# A nanobody against an addiction module antitoxin

The target is an addiction module antitoxin from the Bacteroidota/Chlorobiota group.

Target sequence: MSYTVIIVKSAKKQIIKLPAFAIKEIFKKLIELETTPFPHGYKKLSGFENLYRVRVGQYRIIYYVDNNILIITVVKIGHRKDVYRL

Starting nanobody, numbered sequentially rather than by an antibody scheme: QVQLVESGGGVVQPGRSLRLSCAASGFTFSIIIMGWYRQAPGKQRELVASILVEAGITNYADSVKGRFTISRDNSKNTMYLQMNSLKPEDTAVYYCATRTAEDLDSEPYWGQGTQVTVSS

In silico complex, binder last:
């Protein structure tokens, strides 16, 4: 079973600003999602169906899975440190 | 800080319509998804409809497909639920819910709820 991964405009803008090594690792994970939508290190985000995140280094890919049409939508790239510091 | 304010609930007869509103306010946050939940007495809270803010992709519970429409005002962080052809089984407290990119490890934000009662 193979998913099509699409990336919303704002997430594309986030990705292109990252260091080259982070971009490479993020795209490796996106390719993995095409066949493994729930890879090691994923987490379901509570409160909403079909919304998940997976870690890639110090970044998180927030994505939405539609199992009916086999589309994964990347909605945001989060950075772990930005959320944590007061 | 996020505030969610629901409005538009009430008592209506079967077959009538209601429109719920959820106004999200707060200084600096990126909402990634918004949705409506409902909880009828003695039942578990269930997701009714959701919308991905940027992509505009919507999702509906089977019980409301074709009758309910979720939408969002692009100029405001306001979400609507148009509820047509209301049935007694739609009677519930309806809650607005959101998630932002800044709260990935926490629970979603919830409103206080608005009562919808459909009775003959």
């Amino acid at each position: 079973m193979s998913y099509t991964v699409i990336i919303v405009k704002s997430a594309k803008k986030q990705i292109i600003k990252l260091p080259a090594f982070a971009i490479k690792e993020i795209f490796k994970k996106l390719i993995e999602l095409e066949t493994t939508p729930f890879p090691h290190g994923y987490k379901k985000l509570s409160g909403f169906e079909n919304l998940y995140r997976v870690r890639v280094g110090q970044y998180r890919i927030i994505y939405y899975v539609d199992n009916n049409i086999l589309i994964i939508t990347v909605v945001k790239i989060g950075h772990r440190k930005d959320v944590y510091r007061l | 800080q996020v505030q969610l304010v629901e409005s538009g609930g009430g008592v209506v007869q079967p077959g009538r319509s209601l429109r719920l509103s959820c106004a999200a306010s707060g200084f600096t946050f990126s909402i990634i998804i918004m949705g409506w939940y409902r909880q009828a007495p003695g039942k578990q809270r269930e997701l009714v409809a959701s919308i991905l803010v940027e992509a505009g992709i919507t999702n509906y519970a089977d019980s409301v497909k074709g009758r309910f429409t979720i939408s969002r005002d692009n100029s405001k962080n306001t979400m609507y639920l148009q509820m047509n052809s209301l049935k007694p089984e739609d009677t519930a407290v309806y809650y607005c819910a959101t998630r932002t990119a800044e709260d990935l490890d926490s629970e979603p934000y919830w409103g206080q709820g608005t009562q919808v009662t459909v009775s003959s």

All structures and effects on binding described here come from computational prediction, not from laboratory measurement.

1. P108A replaces a CDR3 proline that rests against the target loop of Ser46, Gly47 and Phe48. Grafting it onto the starting design loosens the predicted grip, so the starting design remains the current lead. Ala108 finds no steady contact, and the binder shifts: its Tyr37 leaves target Gly47, while its Ser30 reaches target Tyr84 and Arg85. The rigid proline ring probably helps seat CDR3 on this loop.

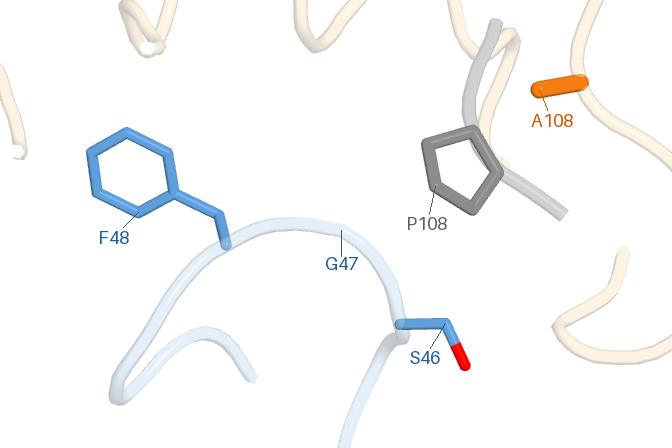
P108A beside target Ser46, Gly47 and Phe48, with the old side chain gray, the new one orange and target residues blue. These views use one predicted model apiece and draw its polar contacts as dashes; the text counts only contacts that most of the models share.

2. R99K and A101S both alter CDR3. Arg99 lies against target Leu45 and Phe48 and hydrogen-bonds to the Ser46 backbone, while Ala101 touches target Lys76. With this pair, affinity is expected to increase, and the variant becomes the current lead. Lys99 keeps the hydrogen bond and meets target Phe48 and Leu51, and Ser101 stays against Lys76. Binder Ile33, Leu47 and Leu52 gain contacts with target Tyr64, Phe48 and Thr73, respectively. The slimmer lysine may let the surfaces settle together, but neither substitution can be credited alone.

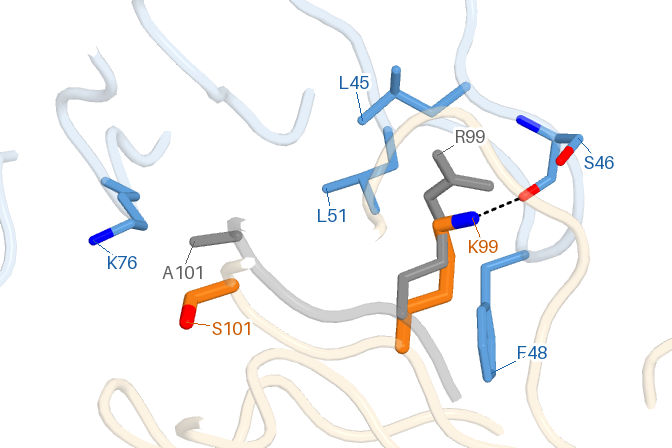
R99K and A101S with target Leu45, Ser46, Phe48, Leu51 and Lys76.

3. I32V shortens a CDR1 residue that only grazes target Val75. In silico, affinity improves over the current lead, and the substitution is carried forward. Val32 nestles against Val75, and its neighbour Ile33 gains contact with target Leu51. A smaller branched side chain may fit this hydrophobic patch more easily.

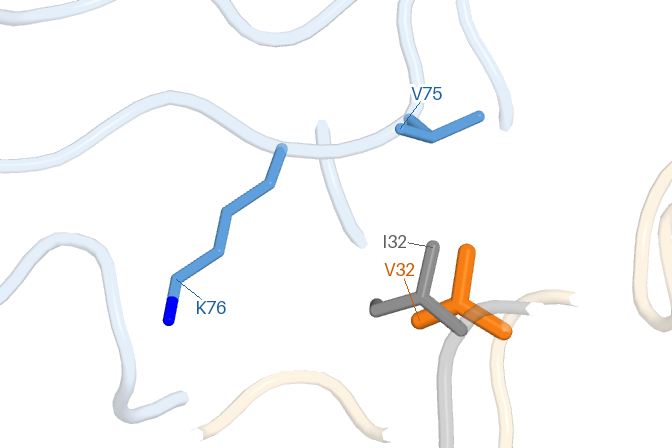
I32V beside target Val75 and Lys76.

4. G35R lengthens a CDR1 residue at the edge of target Phe48, and L52I reshapes a CDR2 leucine lying across target Tyr64, Thr73 and Val75. Together they greatly weaken predicted binding and are dropped. The variant cannot be placed reliably on the target, so its contacts are unknown. Arginine may crowd Phe48, or isoleucine's branch near the backbone may suit the target strands poorly.

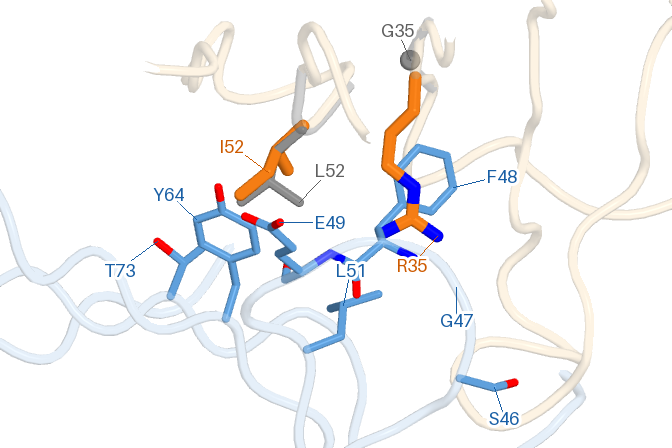
G35R and L52I laid onto the earlier design's pose, near target Phe48, Leu51, Tyr64 and Thr73.

5. G35S alters the same glycine beside target Phe48, and S101A replaces a serine whose backbone hydrogen-bonds to target Lys76. Grafting both onto the current lead loosens its modelled grip considerably, and neither is kept. Ser35 brushes target Gly47 and Ala101 rests on Lys76, but the binder moves. Its Leu52 and Ile57 meet Phe48, while its Val32, Ile33 and Tyr37 each lose an interaction. Since the starting design accommodates Ala101, crowding at position 35 is the likelier cause, though it is not isolated.

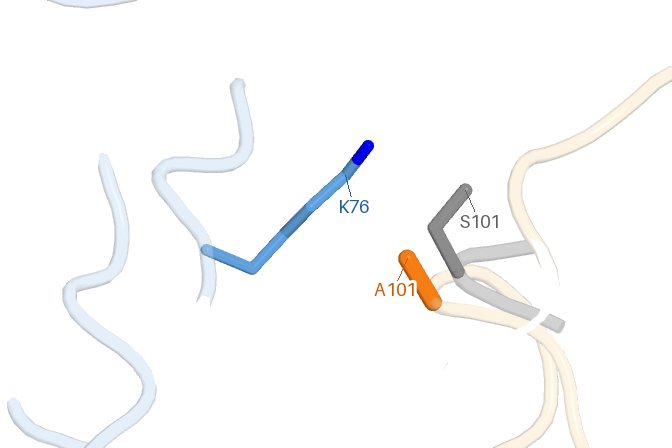
S101A beside target Lys76, with the old binder laid onto the new pose.

6. L104V trims a CDR3 leucine in contact with target Ile62 and Lys76. Affinity is expected to decrease sharply, so leucine stays. Val104 touches target Leu45 and Ile62 but no longer Lys76, and binder Tyr37 and Ala97 lose their packing against target Phe48. Leucine's reach probably helps hold CDR3 in a position that supports these other contacts.

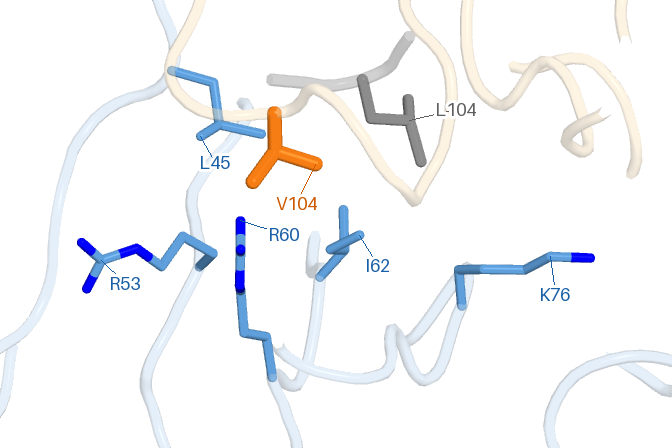
L104V among target Leu45, Arg53, Arg60, Ile62 and Lys76.

7. I57T replaces a CDR2 isoleucine that skims target Ile6, Tyr64, Asp66, Ile71 and Thr73. Computed affinity is on par with the current lead, which is retained. Thr57 settles against Tyr64, while binder Glu54 loses its packing on target Ser10. The two changes may offset each other, or this loosely engaged position may matter little.

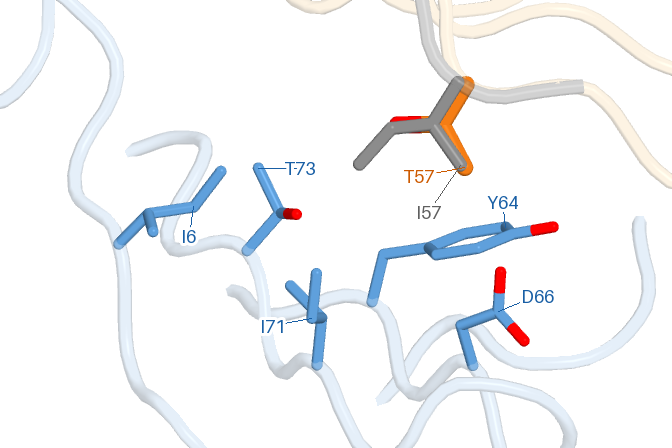
I57T with target Ile6, Tyr64, Asp66, Ile71 and Thr73.

8. D103L puts a hydrophobic side chain in place of a CDR3 aspartate that has no lasting target contact. It markedly weakens predicted binding and is discarded. Leu103 only grazes target Tyr84, and binder Lys99 replaces Ile33 against target Leu51. These small changes do not explain so large a loss. Aspartate may favor the loop's shape or simply suit an exposed site.

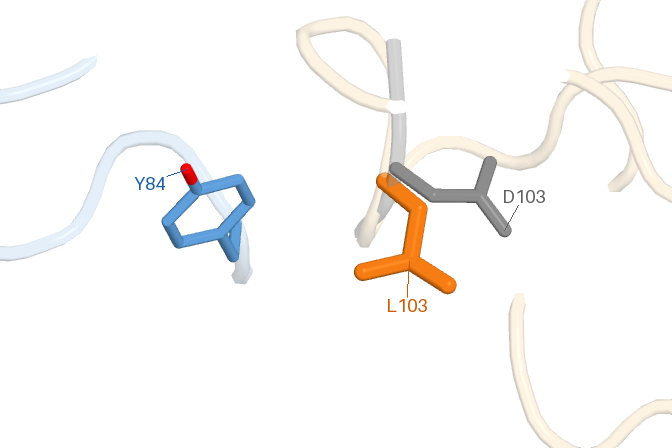
D103L near target Tyr84.

9. L52F enlarges the CDR2 leucine that covers target Tyr64, Thr73 and Val75. Grafting it onto the current lead greatly loosens the predicted grip, and Leu52 is kept. No dependable binding orientation emerges. A plausible reading is that the space against these strands fits leucine but cannot take a rigid aromatic ring.

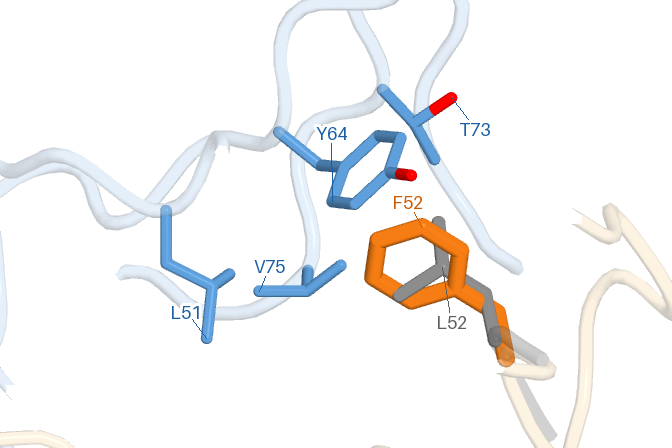
L52F laid onto the earlier design's pose, with target Leu51, Tyr64, Thr73 and Val75.

10. D103W returns to the CDR3 aspartate that lacks a steady partner on the target. With tryptophan here, affinity is expected to fall steeply, and the current lead stands. Trp103 merely brushes target Tyr84. Binder Lys99 gains contact with target Leu51, and binder Glu54 loses packing on target Ser10. Again the contacts explain little, but both hydrophobic replacements are consistent with a need for something small or charged.

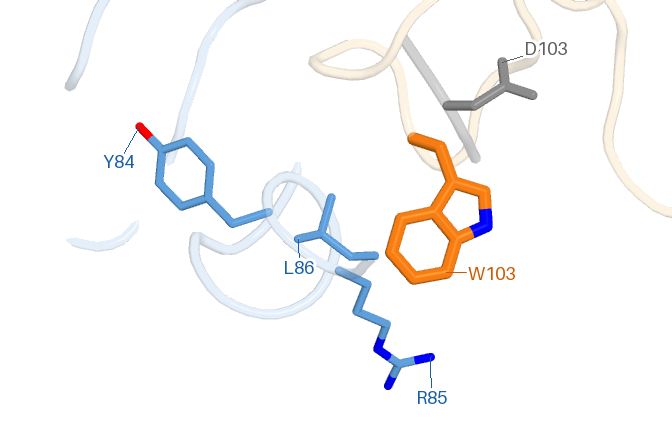
D103W near target Tyr84, Arg85 and Leu86.

11. N59S changes a CDR2 residue lightly touching target Glu49, Asn50 and Tyr64, and D105S replaces a CDR3 aspartate that forms salt bridges with target Arg53 and Arg60. In silico, affinity declines far below the current lead, so neither is adopted. Ser59 remains marginal, and Ser105 only skims target Leu45 and Ser46. Loss of the salt bridges is the likeliest cause, although N59S may contribute.

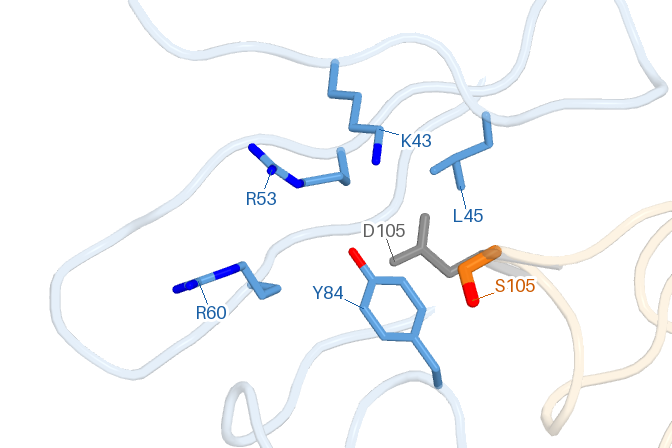
D105S with target Lys43, Leu45, Arg53, Arg60 and Tyr84.

12. K99A and E102D shorten two CDR3 side chains. Lys99 hydrogen-bonds to the target's Ser46 backbone and leans on Phe48, while Glu102 just reaches target Lys76. The pair strongly weakens modelled binding and is set aside. Ala99 still touches Phe48 but loses the hydrogen bond, and Asp102 has no steady partner. Binder Tyr37, Ala97 and Leu104 also lose interactions. Lysine probably helps pin the target loop, but its role cannot be separated from that of Glu102.

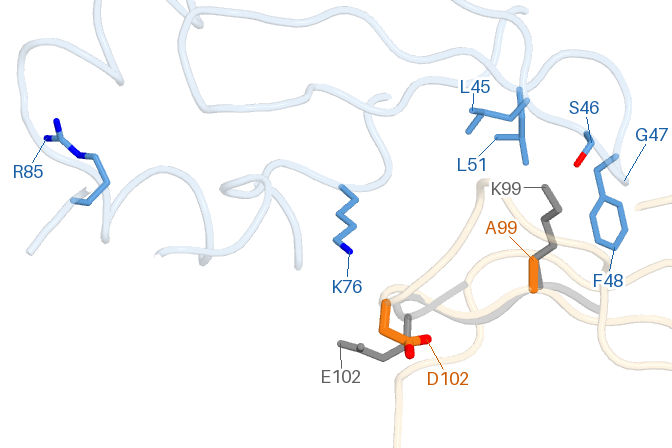
K99A and E102D with target Leu45, Ser46, Gly47, Phe48 and Lys76.

13. E107Y replaces a CDR3 glutamate in glancing contact with target Ser46. Adding it to the current lead loosens the predicted grip substantially, so glutamate stays. Tyr107 engages Ser46 just as lightly, and binder Ala97 loses contact with target Phe48. The contacts hardly account for the size of the effect. Giving up a negative charge against a target rich in lysine and arginine may be part of it.

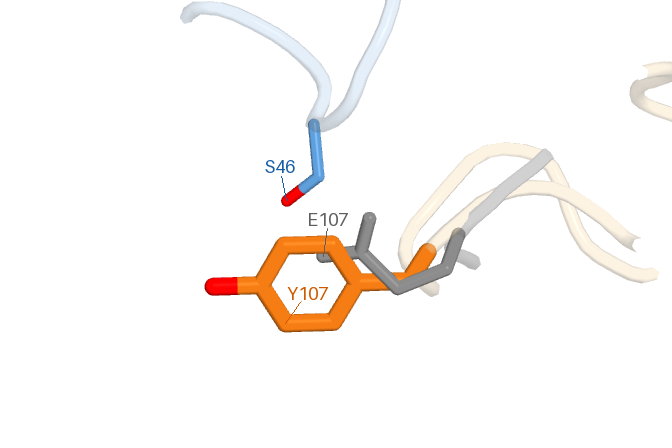
E107Y beside target Ser46.

14. D105L exchanges the aspartate paired with target Arg53 and Arg60 for a nonpolar residue of similar shape. Affinity is expected to decrease, and the current lead is unchanged. Leu105 lies against target Leu45 and Val83 but cannot form salt bridges. Hydrophobic contact seems to repay only part of what the charge provides.

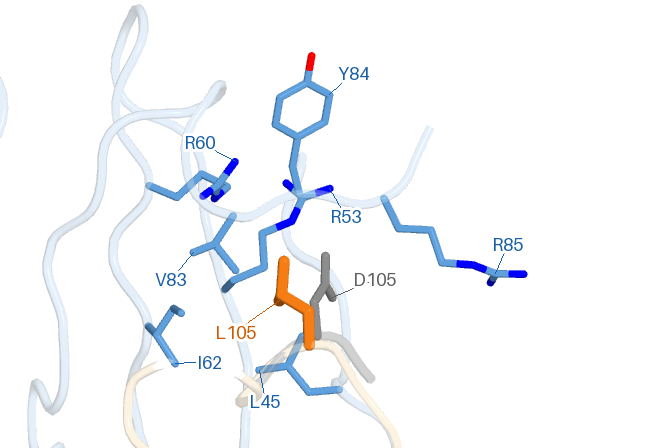
D105L among target Leu45, Arg53, Arg60, Ile62 and Val83.

15. D105E lengthens that same salt-bridging residue, and S106G removes the side chain of its neighbour, whose backbone hydrogen-bonds to target Ser46. Computed affinity improves, and this variant becomes the current lead. Glu105 keeps both salt bridges and also rests against target Leu45, Arg60 and Ile62. Gly106 preserves the backbone bond, and binder Glu107 gains a hydrogen bond to Ser46. Glutamate appears to combine charge with packing, and glycine may help the loop adjust, but their effects are not separated.

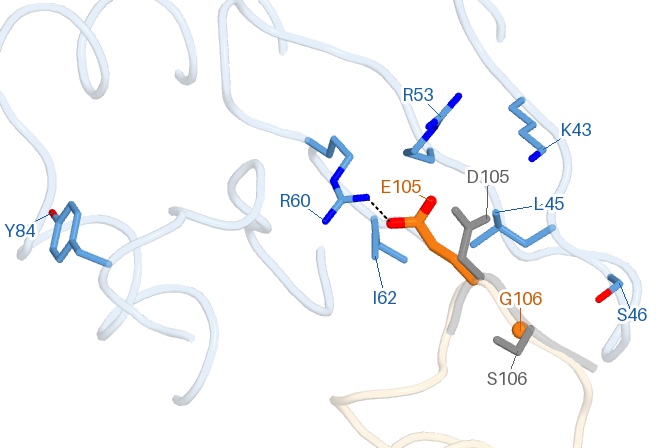
D105E and S106G with target Leu45, Ser46, Arg53, Arg60 and Ile62.

16. V32I restores the original CDR1 residue where valine sits against target Val75. It weakens predicted binding, so valine is retained. Ile32 also packs against Val75, but binder Glu105 loses contact with target Ile62. Touching Val75 therefore does not by itself explain the preference for valine. The extra carbon may subtly change how the binder sits.

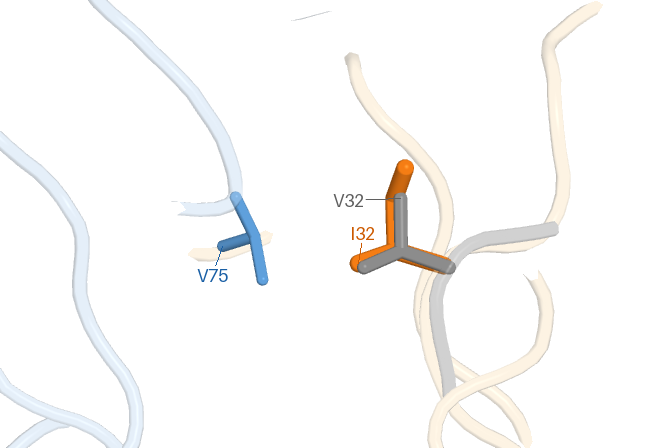
V32I beside target Val75.

The best design overall is variant 15, which carries I32V, R99K, A101S, D105E and S106G. It is predicted to bind far better than the starting nanobody, and its interface is modelled with confidence.

Final sequence: QVQLVESGGGVVQPGRSLRLSCAASGFTFSIVIMGWYRQAPGKQRELVASILVEAGITNYADSVKGRFTISRDNSKNTMYLQMNSLKPEDTAVYYCATKTSEDLEGEPYWGQGTQVTVSS

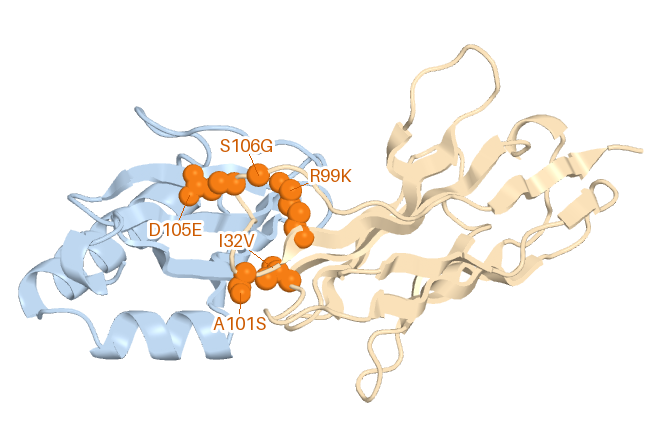
The whole final complex, with the target pale blue, the binder pale orange and side chains that differ from the start as orange spheres.

The predictions favor a binder that surrounds target Phe48 and hydrogen-bonds to its loop. Binder Ile33, Tyr37, Leu47, Ser50, Ala97, Lys99 and Pro108 enclose that residue, while Tyr37 bonds to its backbone and Lys99, Gly106 and Glu107 bond to target Ser46. Proline is preferred to alanine at binder position 108. Glycine seems safest at 35, although it is only ever replaced alongside another substitution.

Against the target's strands, the predictions favor aliphatic side chains of a particular size: binder Val32 on Val75, Leu52 on Tyr64 and Thr73, and Leu104 on Ile62 and Lys76. The target's basic residues call for acidic partners, with Glu105 bridging Arg53 and Arg60 and Glu102 pairing with Lys76. Binder Ser101 adds a backbone hydrogen bond to Lys76, and Glu54 bonds to target Ser10.

Binder position 57 tolerates threonine. The changes to avoid, by prediction, are added bulk at 32 or 52, a shorter side chain at 104, loss of the charge at 105 and probably loss of the hydrogen-bond donor at 99. Hydrophobic or aromatic replacements for Asp103 and Glu107 are also disfavored, even where the acidic residue makes little direct contact with the target.